Interviewer: How does the starting minibinder, 73 residues long, sit on its target, 5-hydroxyisourate hydrolase from the Terrabacteria group?

The target sequence is MADGRPTISTHVLDLATGDPAVGVDVALFRLADDGTPELVSELQTDDDGRIRDLLDGDELSPGEYQLAFDVGGYADEPDAFFQSAALALRISDAGRSYHVPLLLSPYGMSTYRGS

The starting design is HPSHNTLEARMVKSRNPKSGLPVFNITFDLYRAKDGATLHVHVRYEGISEAEARRRMRNIARTLAENFFGPEQ

Predicted complex (target, then binder):
Amino acid sequence: MADGRPTISTHVLDLATGDPAVGVDVALFRLADDGTPELVSELQTDDDGRIRDLLDGDELSPGEYQLAFDVGGYADEPDAFFQSAALALRISDAGRSYHVPLLLSPYGMSTYRGS
Amino acid sequence: HPSHNTLEARMVKSRNPKSGLPVFNITFDLYRAKDGATLHVHVRYEGISEAEARRRMRNIARTLAENFFGPEQ
Repeated sequence: MADGRPTISTHVLDLATGDPAVGVDVALFRLADDGTPELVSELQTDDDGRIRDLLDGDELSPGEYQLAFDVGGYADEPDAFFQSAALALRISDAGRSYHVPLLLSPYGMSTYRGS
Repeated sequence: HPSHNTLEARMVKSRNPKSGLPVFNITFDLYRAKDGATLHVHVRYEGISEAEARRRMRNIARTLAENFFGPEQ
């Protein structure tokens, strides 16, 4: 459950349509002490373009995370330029949640830290 | 510096001289008062109606505000 428990969330907005990007595959990894990425979850954005709990019920811990978006799978175009986006996140305060949205267009991507 | 969150959205209508189609360049500038962060977004649409361009502009503005500003304290 994500209610009240600190977590990591995202939202994908499709700037080409002005609508949420539904069904985007997103993977969250946490780096082990030796730097090896360990899979935490692999989820899809919902009908509102959101993943509300990328920890998939687990508790947030401090650490280095990687957040990867399969934008190529979403674009469903034979010559789509962007195939993926990956963000490295450093989380030191596990007592709060982190919202990390993605703005997606055919020739540009942006991310920012939400509230 | 503003003391509250602000969002400004601006549309510039033009025409692609090769295609003859309408072009809409839309920019969004957000300022988040709690930490002074800014977000700038630009989209370009060609060959859609002005009504559709304005619909996309409104949807994007609302979504950016929801995600960037979050709930007010």

Designer: The structures and binding effects here are all model predictions, so experiments might show otherwise. The binder presents its helix and third strand. On the strand, L39, V41, V43 and Y45 lie against the target's Y112, L103, L15 and A16. On the helix, I60, T63, L64 and F68 cover much the same surface plus the target's L13, while R55, R56, N59, E66 and N67 make polar contacts.

Interviewer: Take Y45F. This strand tyrosine touches the target's L15 and A16 and hydrogen-bonds to the backbone of L15. Is the mutant predicted to bind worse than the starting design?

Designer: Yes, far worse, and no reliable bound arrangement emerges. Phenylalanine keeps the ring and lacks only the hydroxyl, which suggests that the hydrogen bond helps anchor the strand. The starting design remains the parent sequence, the best so far and the one that receives new mutations.

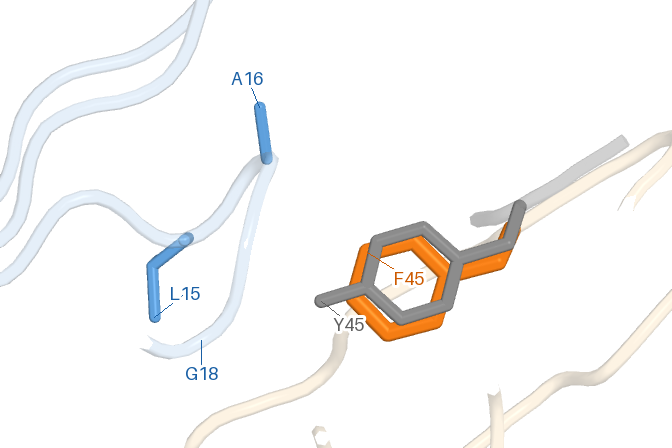
Y45F is shown beside the target's L15, A16 and G18, with the old side chain gray, the new one orange and target residues blue. These views use one predicted model apiece and draw its polar contacts as dashes; only those that persist from model to model count as bonds in the text.

Interviewer: On the helix, N67 hydrogen-bonds to the target's H11, R50 and H99, rests against its P101 and Y112, and pairs backbone to backbone with its S115. What does N67Y do to binding?

Designer: Predicted binding becomes much weaker, so the parent sequence stays. The binder cannot be placed with confidence. A tyrosine ring is probably too large for a site where asparagine already has so many close neighbours.

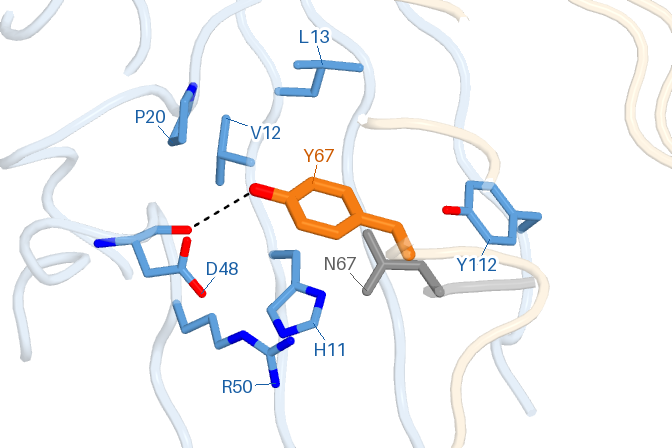
N67Y is shown among target residues including H11, L13, R50 and Y112.

Interviewer: H1N changes a loop residue with no consistent target contact, and N59S changes a helix residue that hydrogen-bonds to the target's D19. Do they together bring stronger binding?

Designer: Yes, stronger binding is predicted, and both enter the parent sequence. N1 still has no lasting contact, while S59 hydrogen-bonds to the backbone of the target's G18. A short polar side chain may suit that close approach, but the mutations come together, so neither can take the credit alone.

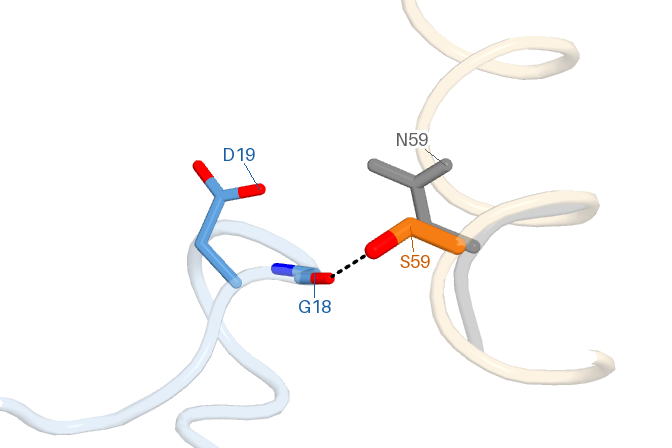
N59S is shown with the target's G18 and D19.

Interviewer: S59T replaces that serine, the partner of the target's G18. Compared with the new parent sequence, does binding improve?

Designer: No, predicted binding declines, and serine stays. T59 only grazes the target's G18 and D19, and its hydrogen bond is gone, although the binder's R56 gains one to the backbone of the target's T17. The extra methyl group may keep the hydroxyl from pointing where serine's does.

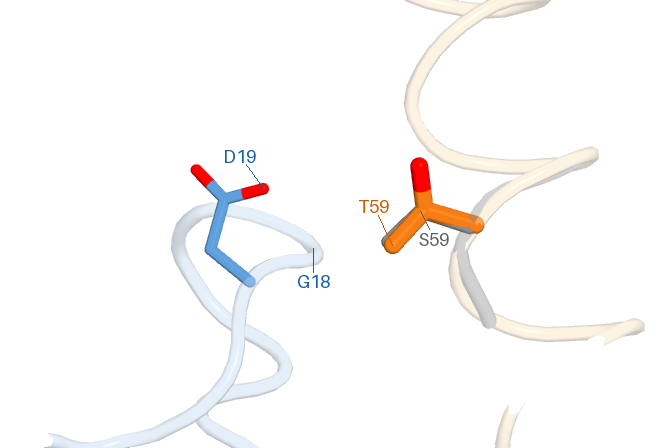
S59T is shown next to the target's G18 and D19.

Interviewer: N67T changes the asparagine bonded to the target's H11, R50 and H99. Suppose I claim this mutant binds better than the parent sequence. Do you agree?

Designer: I disagree; it is predicted to bind far worse and is dropped. T67 still touches the target's H11, H99 and P101, keeps the backbone link to its S115, and hydrogen-bonds to its Y112. But asparagine's bonds to the histidines and arginine disappear. Threonine probably lacks the reach to make them, so merely fitting seems insufficient.

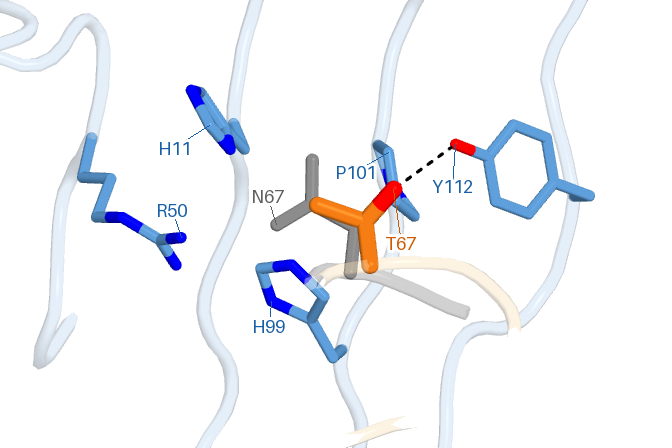
N67T is shown with the target's H11, R50, H99, P101 and Y112.

Interviewer: Y45L replaces the tyrosine that bonds to the target's L15 backbone and leans on its A16. Is this mutant worse than the parent sequence?

Designer: Yes, predicted binding is far worse, with no dependable placement, so tyrosine stays. Leucine, like phenylalanine, is hydrophobic but has no side-chain group for hydrogen bonding. Both results point toward a need for the hydroxyl.

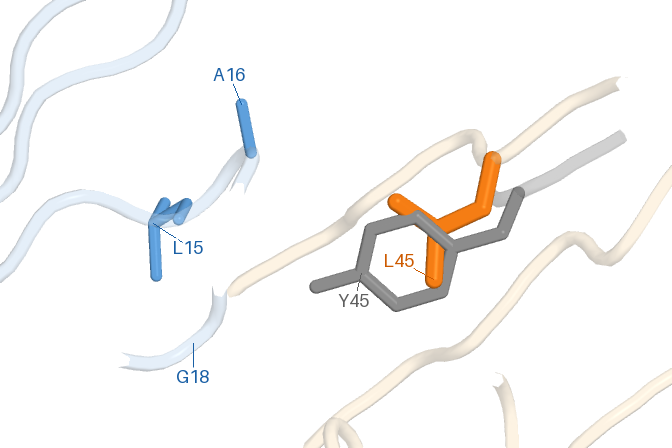
Y45L is shown beside the target's L15, A16 and G18.

Interviewer: On the helix, R56 bonds to the target's A16 backbone and lies along its T17 and G18, while N67 engages its H11, R50 and H99. What follows from combining R56L and N67V?

Designer: Computed binding becomes much weaker, and neither is kept. The bound arrangement is uncertain. Both mutations swap hydrogen-bonding groups for hydrocarbon, which plausibly leaves polar target groups without partners, though their separate costs are unknown.

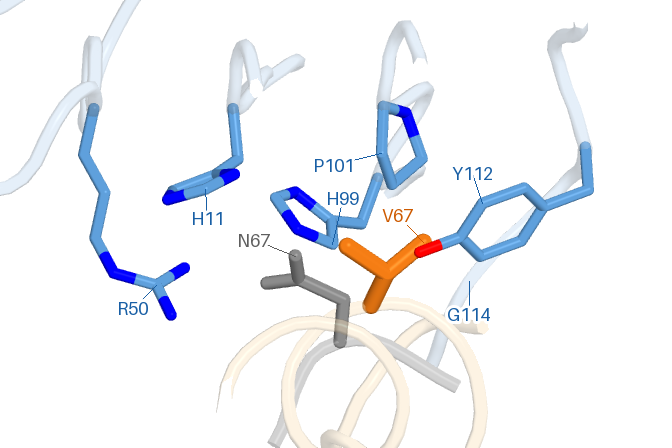
N67V is shown with the mutant laid onto the earlier design's pose, near the target's H11, R50, H99, P101 and Y112.

Interviewer: S59F puts an aromatic ring where serine bonds to the target's G18 backbone. Does that strengthen binding?

Designer: No, modelled binding weakens, and the parent sequence stands. F59 spreads over the target's L13, G18, D19 and P20, and the binder's R56 gains a bond to the target's T17 backbone. However, serine's bond is lost, as is the one from the binder's N67 to the target's R50. The added packing apparently fails to repay those losses.

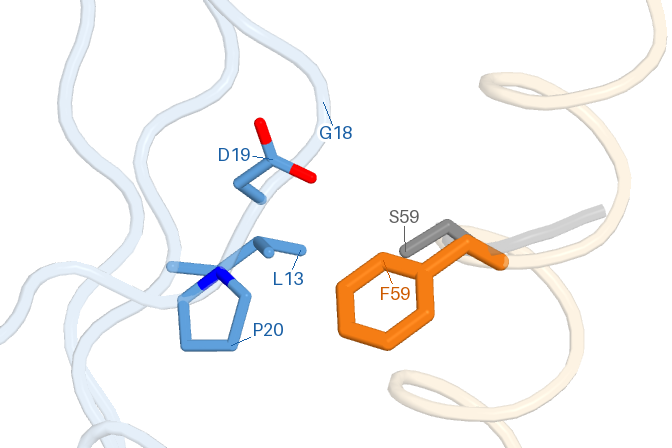
S59F is shown with the target's L13, G18, D19 and P20.

Interviewer: N67D alters the asparagine that hydrogen-bonds to the target's H11, H99 and R50. Is binding improved relative to the parent sequence?

Designer: Yes, predicted binding improves, and D67 is carried forward. It keeps the bonds to both histidines, the packing and the backbone link, and now forms a salt bridge with the target's R50. The binder's T63 also gains contact with the target's H11. Aspartate has nearly the shape of asparagine, so it likely adds a complementary charge without disturbing the fit.

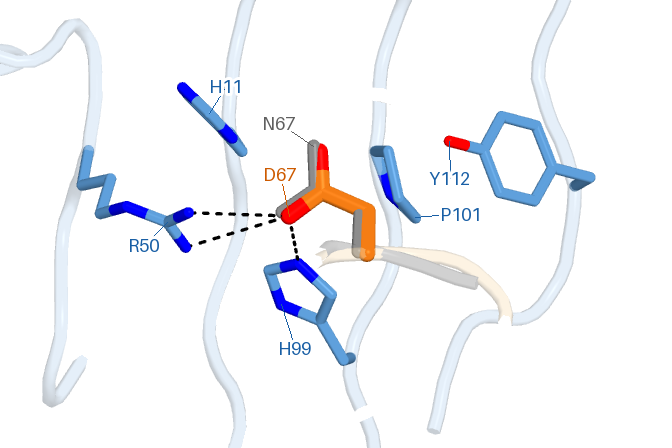
N67D is shown among the target's H11, R50, H99, P101 and Y112.

Interviewer: Consider L64H with D67R. On the helix, L64 touches the target's L103 and Y112, and D67 pairs with its R50, H11 and H99. My claim is that this mutant binds better. Agree or disagree?

Designer: Disagree; it is expected to bind far worse, and both mutations are discarded. No trustworthy complex emerges. Arginine would bring bulk and positive charge toward the target's R50, and histidine would put a polar ring on a hydrophobic patch. Either could be responsible.

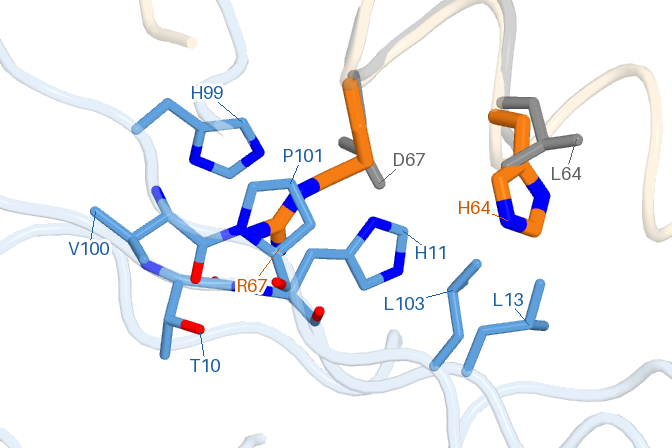
D67R and L64H are shown with the mutant laid onto the earlier design's pose, near the target's H11, L13, H99, P101 and L103.

Interviewer: L39V shortens a third-strand residue that rests on the target's Y112. Does the mutant bind worse than the parent sequence?

Designer: Yes, it is predicted to be worse, so leucine stays. V39 still touches that tyrosine, but the binder's R32 and the backbone of its F68 lose hydrogen bonds to the target's S115. The binder's K34 also ceases to sit near the target's like-charged R96, apparently without enough benefit to compensate. Leucine's length may help seat the end of the target chain.

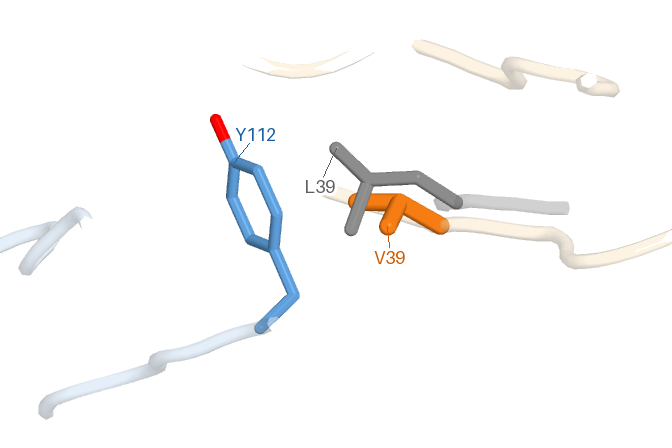
L39V is shown with the target's Y112.

Interviewer: T63, on the helix, lies against the target's H11 and L13. What is the consequence of T63H?

Designer: Predicted binding becomes stronger, and H63 joins the parent sequence. It retains both contacts and also reaches the target's P20. Flat rings often pack well against proline, so histidine probably covers surface that threonine leaves open.

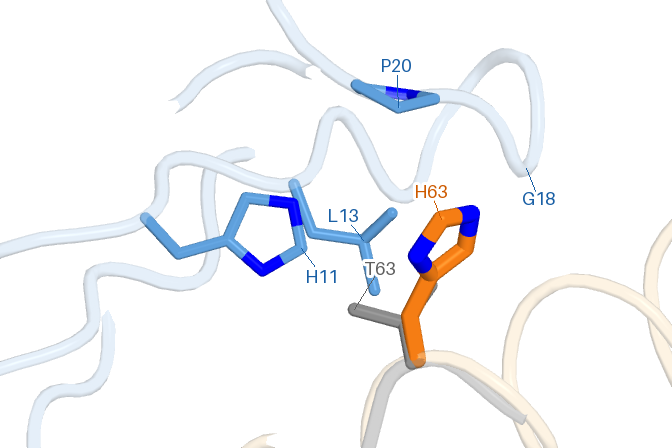
T63H is shown beside the target's H11, L13, G18 and P20.

Interviewer: Also on the helix, I60 nestles against the target's L13, L15 and G18, and E66 forms a salt bridge with its R50. Does I60Y with E66I give stronger binding?

Designer: No, computed binding weakens greatly, and the parent sequence is unchanged. The binder has no convincing placement. Tyrosine may crowd the space that isoleucine fills, and I66 cannot form a salt bridge, but this mutant doesn't separate those effects.

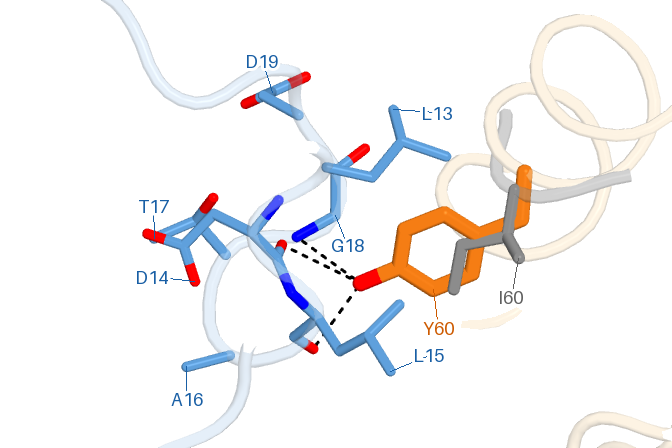
I60Y is shown along the target's stretch from L13 to D19.

Interviewer: K34Y changes a loop lysine that hydrogen-bonds to the target's S115, and I60Q changes the isoleucine on its L13, L15 and G18. Does the pair improve on the parent sequence?

Designer: No, predicted binding declines sharply, and neither is retained. Y34 still bonds to the target's S115. Q60 touches the target's L15 and G18 but loses L13, and the binder's D67 loses contact with the target's Y112. A polar amide among leucines is a plausible cause, although K34Y may contribute.

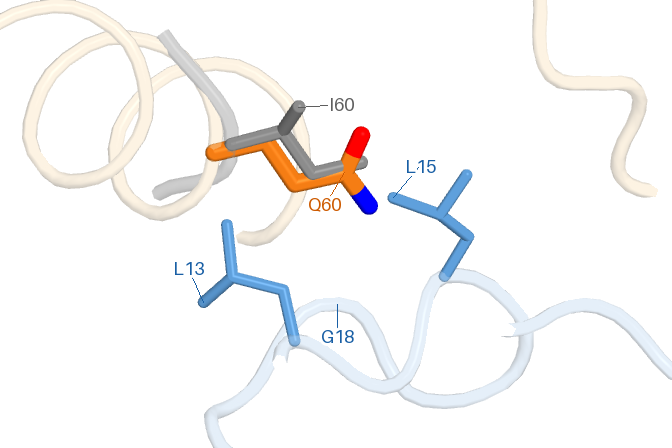
I60Q is shown with the target's L13, L15 and G18.

Interviewer: V41, on the third strand, contacts the target's L103, while F69, on the helix, just brushes its S115. Would you agree that V41M with F69T makes a better binder?

Designer: I disagree; modelled binding is far worse, so both are left out. M41 touches the target's L15 as well as L103, and T69 still only skims its S115. These contacts don't explain the drop, and neither mutation can be singled out.

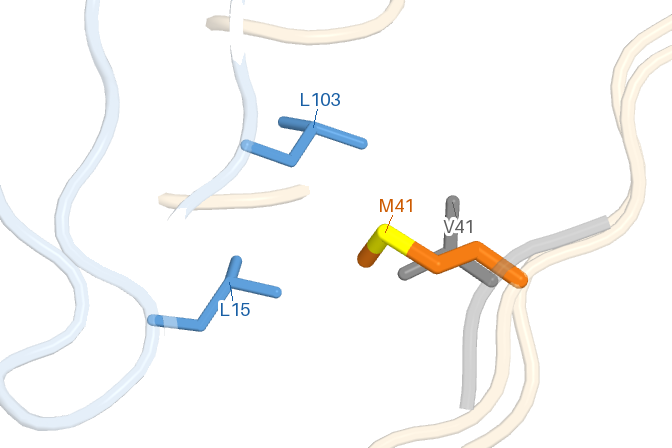
V41M is shown next to the target's L15 and L103.

Interviewer: L7F changes a first-strand leucine with no persistent target contact. Is this mutant worse than the parent sequence?

Designer: No, their predicted binding is comparable, and leucine stays. F7 makes no regular contact either, which probably explains why the change matters so little.

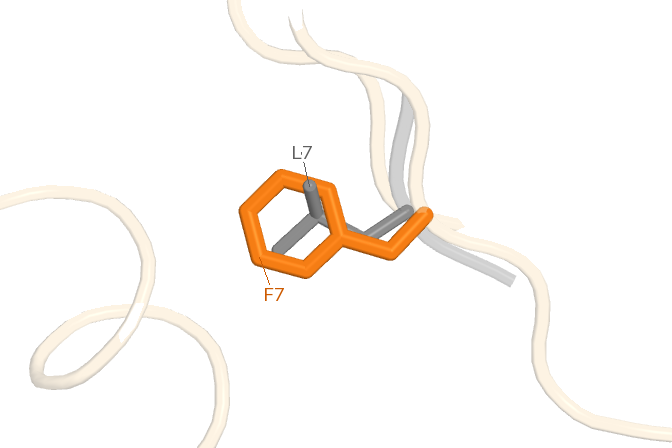
L7F is shown with no target residue close enough to be drawn.

Interviewer: Which design comes out best overall?

Designer: The one carrying H1N, N59S, T63H and N67D. It is predicted to bind far better than the starting design, and its interface is modelled with confidence.

Its sequence is NPSHNTLEARMVKSRNPKSGLPVFNITFDLYRAKDGATLHVHVRYEGISEAEARRRMRSIARHLAEDFFGPEQ

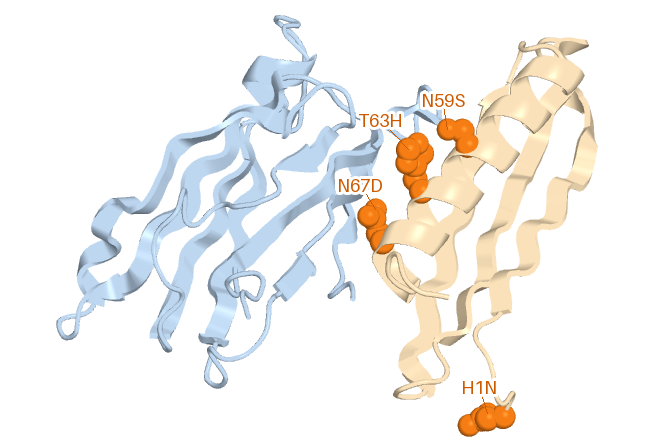
The whole final complex is shown with the target pale blue, the binder pale orange and the side chains that differ from the start as orange spheres.

Interviewer: What does this target want from a binder?

Designer: The predictions favor aspartate at binder position 67, facing the target's H11, H99 and R50, and tyrosine at 45, bonded to the target's L15 backbone. They prefer histidine at 63, reaching the target's P20, serine over threonine or phenylalanine at 59, and leucine over valine at 39.

The best design also keeps the binder's hydrophobic V41, V43, I60, L64 and F68 against the target's leucines and Y112. Around them, the binder's R32, K34, R55, R56 and E66 supply hydrogen bonds and salt bridges. None of these is changed alone, so their individual importance is less certain.

The predictions argue against losing the hydroxyl at 45, adding bulk at 59, or departing from the shape of asparagine and aspartate at 67. More tentatively, the paired mutations warn against polar or oversized side chains at 60 and 64. What they favor is a complementary charge or extra packing that leaves the surrounding hydrogen bonds intact.